The target was a DinB-like domain-containing protein.

Target sequence: MGADDFRARLSEARATLAATISKAEQQWVLGTEAKWGPRKIAEHVIADENYFANAVAAALQANGLEQQNIEAVEPQHALQLLEEMAVATDRIYGYIEDGDIDKLADIPAGQGFEQTIGGTVDFAVWHLMDHSKQISEYLNTK

Starting minibinder sequence: QEEASGLSREELRELFDSSREEARHLSPEGARRLYERMREIAEGSPYKDEAYLMVDLIRYEVEGLQ

All structures were computed and all effects judged by comparing predicted interfaces; nothing was measured.

In round 1, the thing to know about the binder replacements E50->I + Y52->D was that they weakened the predicted interaction. Both lay in helix 4. E50 had hydrogen-bonded to target Y51 and rested against target P108, whereas isoleucine kept only packing with Y51. Aspartate at 52 still touched target W36 and H44, as tyrosine had. The lost hydrogen bond or the lost aromatic surface may have been responsible, and the starting design remained the baseline.

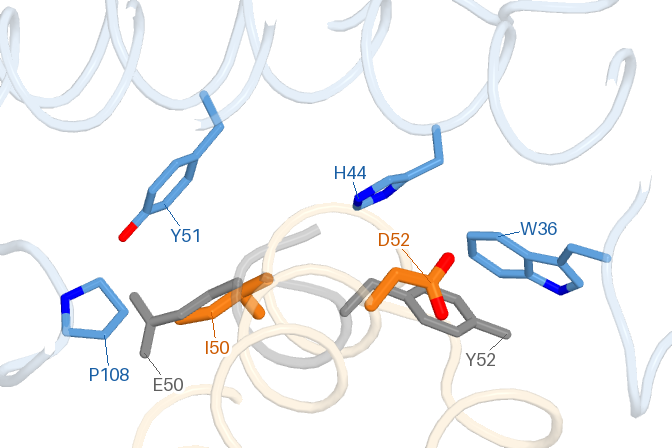
E50->I + Y52->D beside target W36, H44, Y51 and P108, with old side chains gray, new ones orange and target residues blue. Throughout, dashed lines are the polar contacts of just the one model drawn; the text goes by what most predictions agree on, which may be fewer bonds.

In round 2, adding E50->R + L53->I + Y60->F was predicted to make binding much weaker. In the baseline, binder L53 nestled among target Y51, F52, P108, F123 and H127, and binder Y60 lay against target Q111 and W126. The variant could not be placed reliably, so any explanation was tentative: a beta-branched isoleucine might have fitted the pocket poorly, or arginine might have disrupted the hydrogen bond to target Y51.

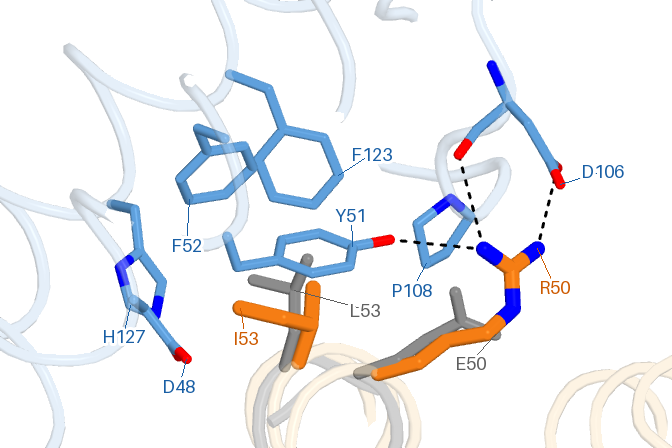
L53->I and E50->R near target Y51, F52, P108, F123 and H127.

In terms of predicted binding, R13->Y + L53->H + R59->K made the round 3 binder far inferior to the baseline. No dependable pose emerged. Tyrosine could not have reproduced the salt bridge from R13, in binder helix 2, to target D106, and histidine brought polarity to a largely hydrophobic pocket. Lysine at least retained the charge with which binder R59 had paired with target D130.

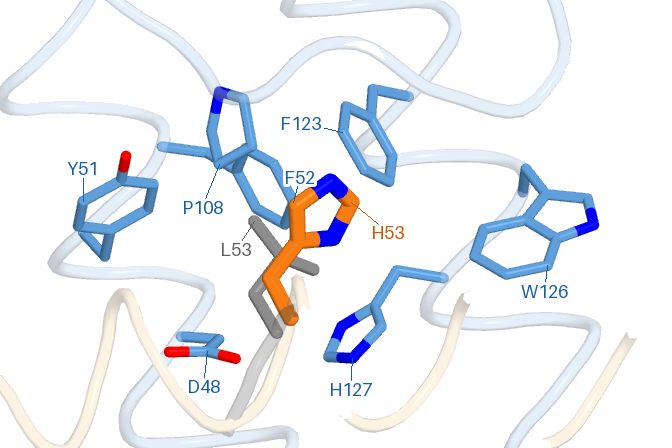
L53->H, laid onto the baseline pose, among target Y51, F52, F123 and H127.

Modelled binding after R13->Q + D56->N, in round 4, was far worse than that of the baseline. D56, in binder helix 4, had hydrogen-bonded to target H44, H127 and H131. Asparagine has a similar shape but no charge, and exchanges an accepting oxygen for a donor group, which may have suited these histidines badly. However, the variant's position was uncertain, and the charge at binder position 13 had also gone.

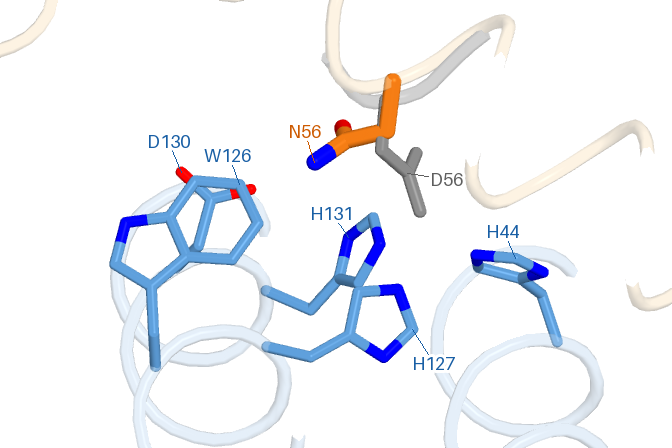
D56->N, laid onto the baseline pose, facing target H44, H127 and H131.

Where R13->K + R59->M was made, in round 5, predicted affinity was essentially preserved. Binder R13 had engaged both the side chain and backbone of target D106 and leaned on I107, while binder R59 had paired with target D130. Neither new residue held a steady contact, suggesting that these salt bridges were dispensable in this setting. The pair was not carried forward.

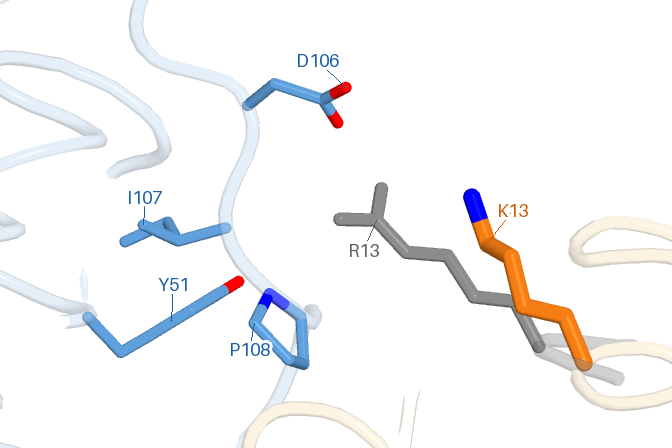
R13->K near target D106, I107 and P108.

Round 6's variant, D49->M + M54->I, showed no appreciable change in computed affinity. Methionine removed a negative charge from beside target D48 and packed against target A47 and Y51, but gave up a hydrogen bond to target Q67, so gain and loss may have cancelled. Isoleucine at binder position 54 touched target P108, as its predecessor had. The baseline stayed the same.

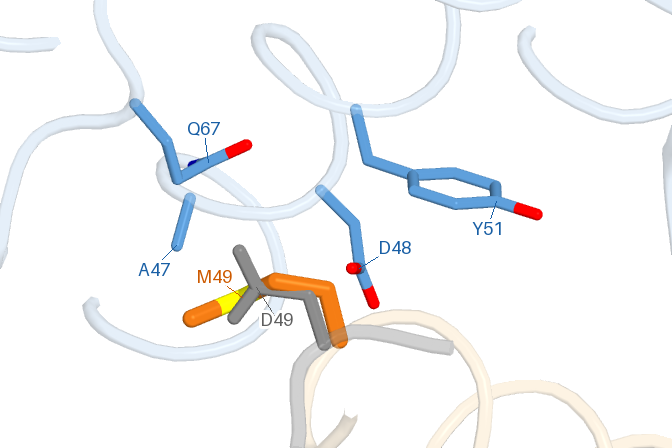
D49->M beside target A47, D48, Y51 and Q67.

The point about R9->S + E50->D, in round 7, was that it greatly weakened the modelled interaction. Both replacements shortened a side chain that had reached the target: binder R9 had formed a salt bridge with target D106, and binder E50 a hydrogen bond with target Y51. Insufficient reach was a plausible cause, though there was no trustworthy pose to confirm it.

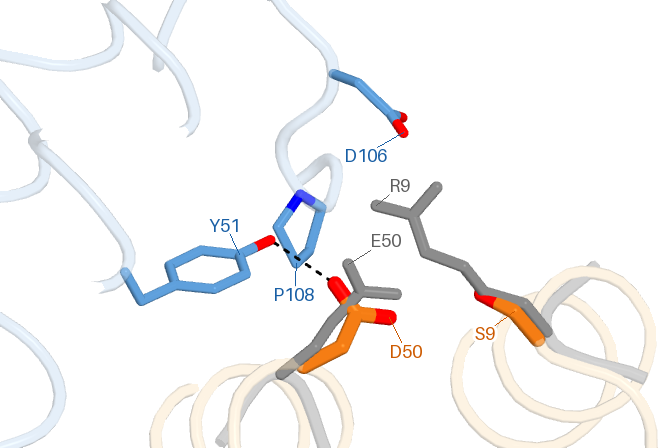
R9->S + E50->D near target Y51, D106 and P108.

In round 8, adding R20->F + D49->Q was predicted to make binding much tighter. In binder helix 2, R20 had only grazed target A109 and G110, whereas phenylalanine settled against Q111 in the same target loop. In helix 4, glutamine hydrogen-bonded to target D48 and the backbone of A47, turning a likely charge repulsion into a polar partnership. Either change could have supplied the gain, and both entered the new baseline.

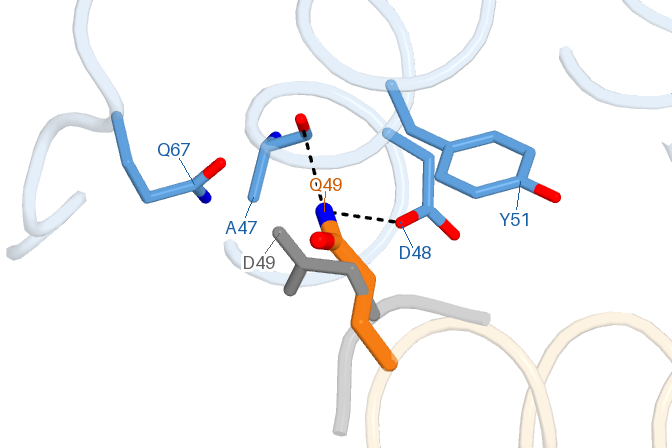
D49->Q beside target A47, D48, Y51 and Q67.

As a partner for the target, round 9's R9->K + M54->F variant was predicted to be far inferior to this baseline. Lysine hardly reached target D106, with which arginine had formed a salt bridge. Phenylalanine still met target P108, although its rigid ring may have been harder to accommodate than flexible methionine. The two effects could not be separated.

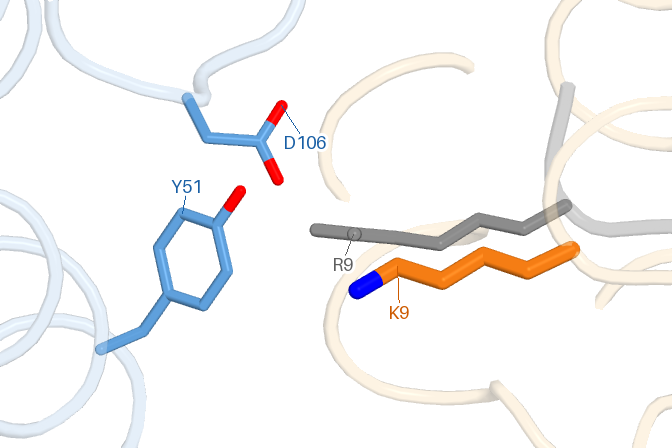
R9->K near target Y51 and D106.

Computed binding after E43->K + M54->I, in round 10, was far worse than the baseline's. Lysine in binder helix 3 relieved a like-charge approach to target E33 and packed against it, while isoleucine kept the contact with target P108, so the local contacts did not explain the loss. Elsewhere, binder Q49 and E50 lost their hydrogen bonds to target D48 and Y51 respectively, perhaps reflecting a shift in how helix 4 sat.

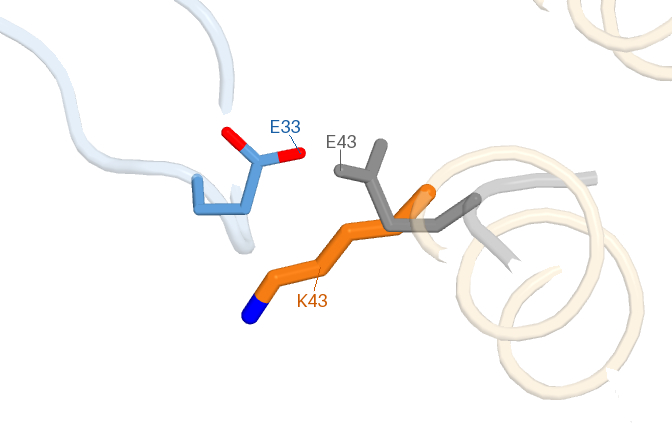
E43->K beside target E33.

With R24->W + E50->K + L57->I in round 11, expected affinity fell steeply. Binder R24 had made no lasting contact, but E50 had hydrogen-bonded to target Y51, and binder L57 had lain against target F113, F123 and W126. The variant had no reliable pose. Charge reversal at 50 was a reasonable suspect, since every variant altering that glutamate had fared worse, although always alongside other replacements.

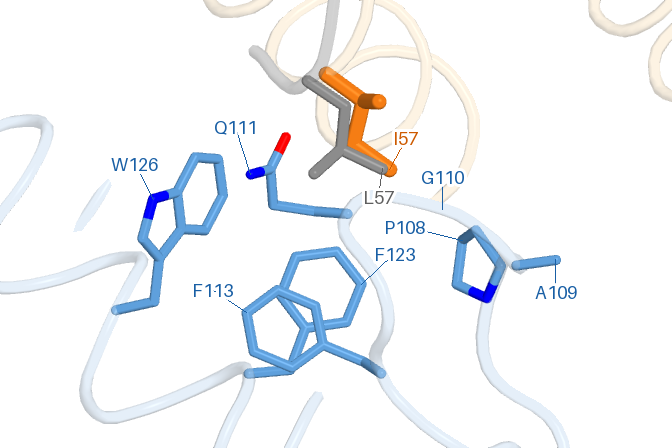
L57->I near target Q111, F113, F123 and W126.

Round 12's variant, R9->V + F20->L, showed a loss in predicted affinity. Valine gave up the salt bridge to target D106, and leucine merely brushed target G110 where phenylalanine had rested on Q111. Both smaller side chains presumably loosened the hold of binder helix 2 on this loop. The hydrogen bond from binder E50 to target Y51 also disappeared.

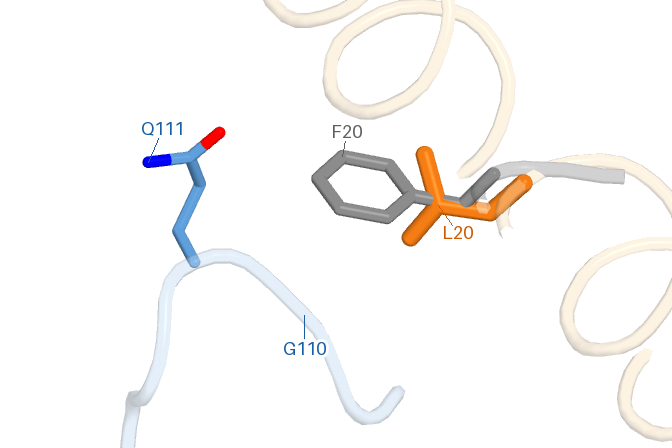
F20->L beside target G110 and Q111.

In round 13, the thing to note about D17->A + P46->K was that it strengthened the predicted interaction. Aspartate in binder helix 2 had skimmed target A109, and alanine likewise only skimmed A109 through Q111. Position 46, in a binder loop, had no steady contact before or after. The benefit may have been indirect: binder R13 now touched target P108, and binder M54 gained packing and a backbone hydrogen bond with target Q111, as though a smaller, neutral residue let the target loop settle closer. Both replacements were kept.

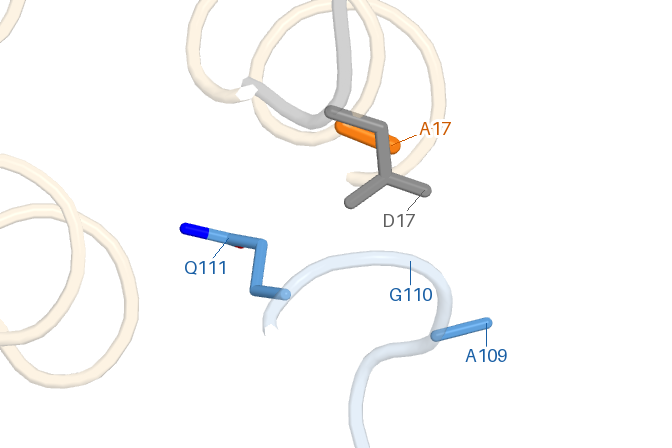
D17->A beside target A109, G110 and Q111.

In round 14, adding Y52->H + L57->P + L65->K was expected to make binding tighter. All lay in binder helix 4. Histidine preserved tyrosine's contact with target W36, and position 65 had no steady partner either way. Proline kept leucine's packing with target Q111 and W126 but lost F113 and F123, while binder R59 gained a contact with target Q134. These contacts offered no clear explanation, particularly as proline usually strains a helix. All three replacements joined the baseline.

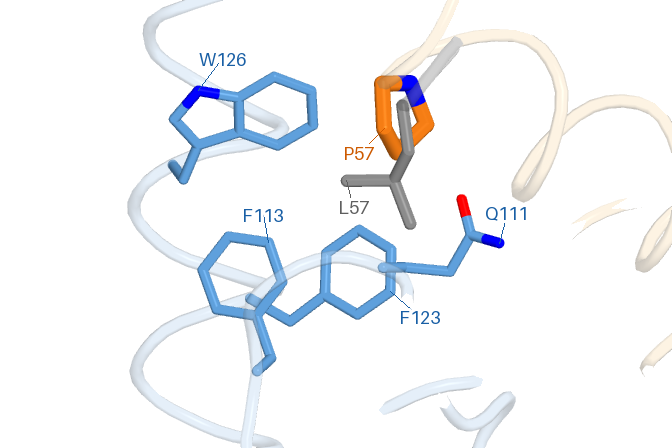
L57->P among target Q111, F113, F123 and W126.

In terms of modelled binding, A17->G + E43->M + D56->H left the round 15 binder far inferior to the baseline. Its placement on the target was uncertain. A bulky histidine probably could not reproduce the hydrogen bonds from binder D56 to target H44, H127 and H131. Glycine may also have destabilized binder helix 2, and methionine altered the side chain lying against target E33.

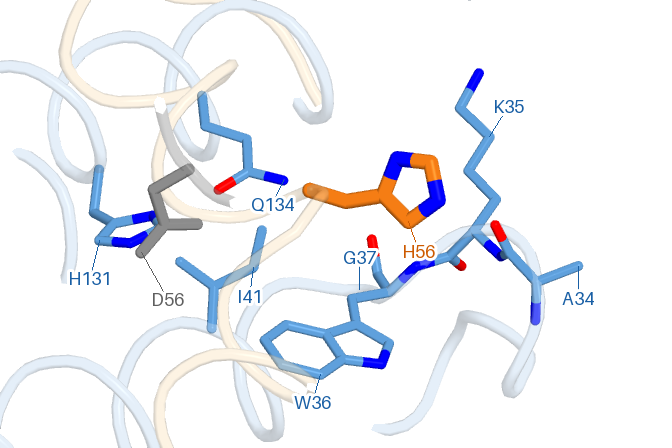
D56->H, laid onto the baseline pose, with target W36, I41, H131 and Q134.

Predicted binding after R13->Q + D56->E + Y60->H, in round 16, was much worse than that of the baseline. Glutamate retained the charge and the bonds to target H44 and H131 but lost H127, suggesting that length mattered as well as charge. Glutamine traded the bonds to target D106 for one to the backbone of target A109. Binder H60 stayed against target W126 and added a hydrogen bond to D130, which evidently did not compensate.

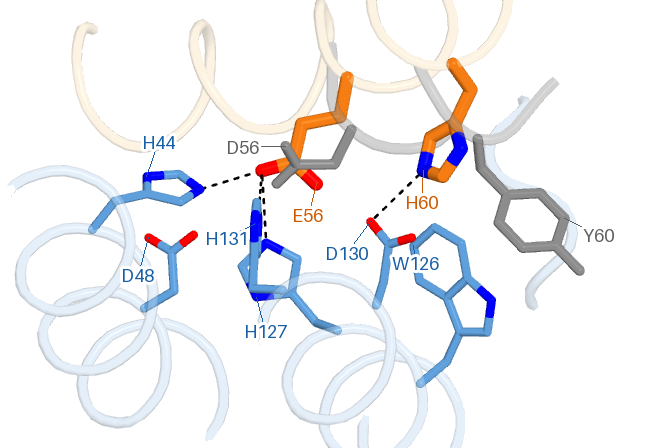
D56->E and Y60->H near target H44, W126, H127, D130 and H131.

Where F20->Q + Q49->I + P57->T was made, in round 17, computed affinity dropped sharply. Glutamine at 20 scarcely reached target Q111, on which the ring had rested. Isoleucine packed against target Y51 and Q67, but its side chain could not hydrogen-bond to target A47 or D48. Threonine contacted target Q111 and F123 instead of Q111 and W126. Undoing both round 8 interactions was a likely cause.

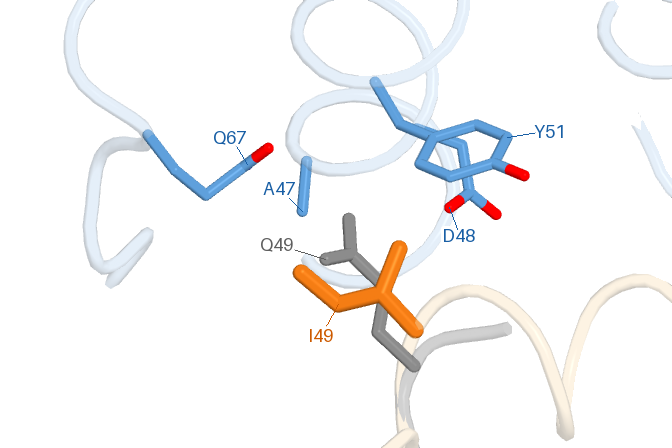
Q49->I beside target A47, D48, Y51 and Q67.

Round 18's variant, F16->Q + P57->M, showed a large loss in modelled affinity. In binder helix 2, the backbone of F16 had hydrogen-bonded to target Q111, whereas glutamine bonded to the backbone of target A109. Methionine reached target P108 and F123 rather than Q111 and W126. Binder M54 also lost touch with Q111, so the fit around that target residue seemed to have been disturbed.

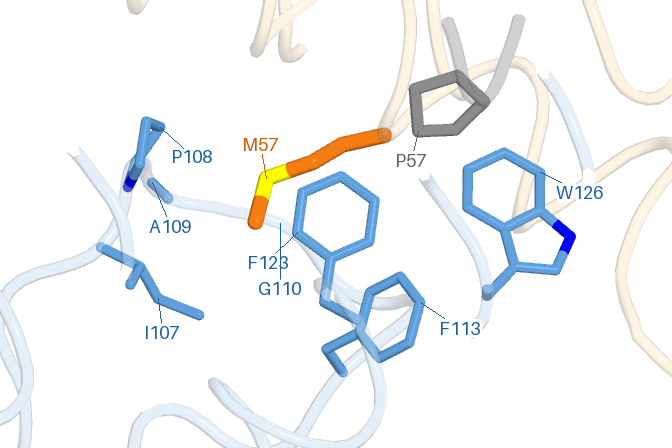
P57->M near target P108, F113, F123 and W126.

In round 19, the main point about R13->Y + L53->M + D56->N was that it severely weakened the predicted interaction. It removed the charge paired with target D106, reshaped the side chain lodged among target Y51, F52 and F123, and neutralized the partner of the target histidines. With no credible pose, the loss could not be assigned to any one replacement.

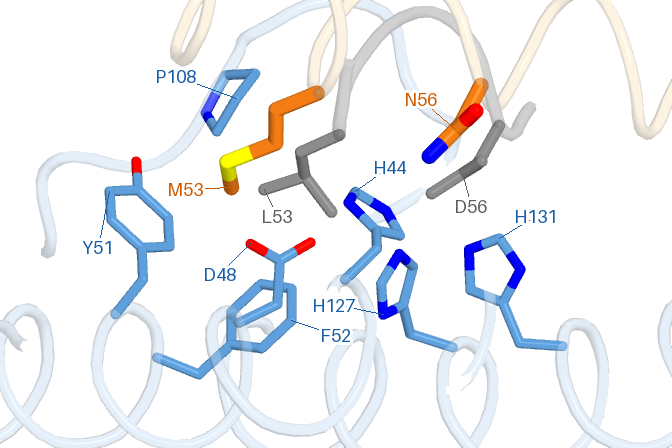
L53->M and D56->N among target H44, Y51, F52, H127 and H131.

The best design was the round 14 baseline, predicted to bind far better than the start. It carried D17->A + R20->F + P46->K + D49->Q + Y52->H + L57->P + L65->K.

Final sequence: QEEASGLSREELRELFASSFEEARHLSPEGARRLYERMREIAEGSKYKQEAHLMVDPIRYEVEGKQ

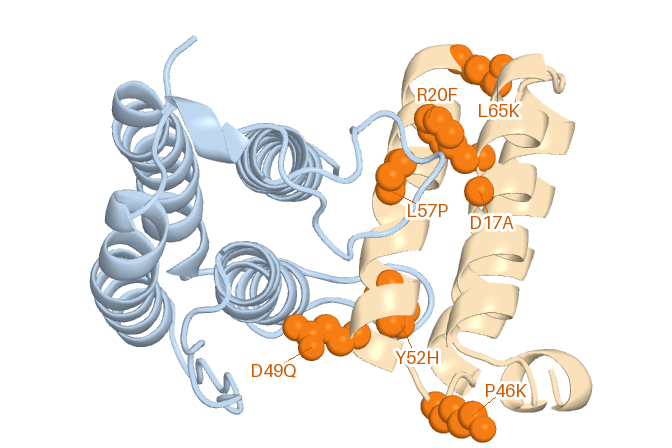
The final complex, with the target pale blue, the binder pale orange and side chains differing from the start as orange spheres.

Taken together, the predictions favored a binder anchored through helix 4. Its preferred residues were aspartate at 56 for target H44, H127 and H131, leucine at 53 for the pocket lined by target Y51, F52 and F123, and glutamate at 50 for target Y51. They also favored a neutral hydrogen-bonding glutamine at 49, beside target A47 and D48. Rings at binder positions 52 and 60 met target W36 and W126, and proline was accommodated at 57, though its own contribution was unresolved.

Along the target loop from D106 to Q111, the favored binder offered arginine at 9, a small neutral alanine at 17, phenylalanines at 16 and 20, and methionine at 54. The salt bridges from binder R13 and R59 appeared more negotiable.

Because replacements always came in groups, each preference remained an inference. The predictions disfavored combinations that neutralized or lengthened binder D56, reshaped L53, replaced E50 or R9, removed the ring at 20, or exchanged E43, even though its charge looked mismatched with target E33.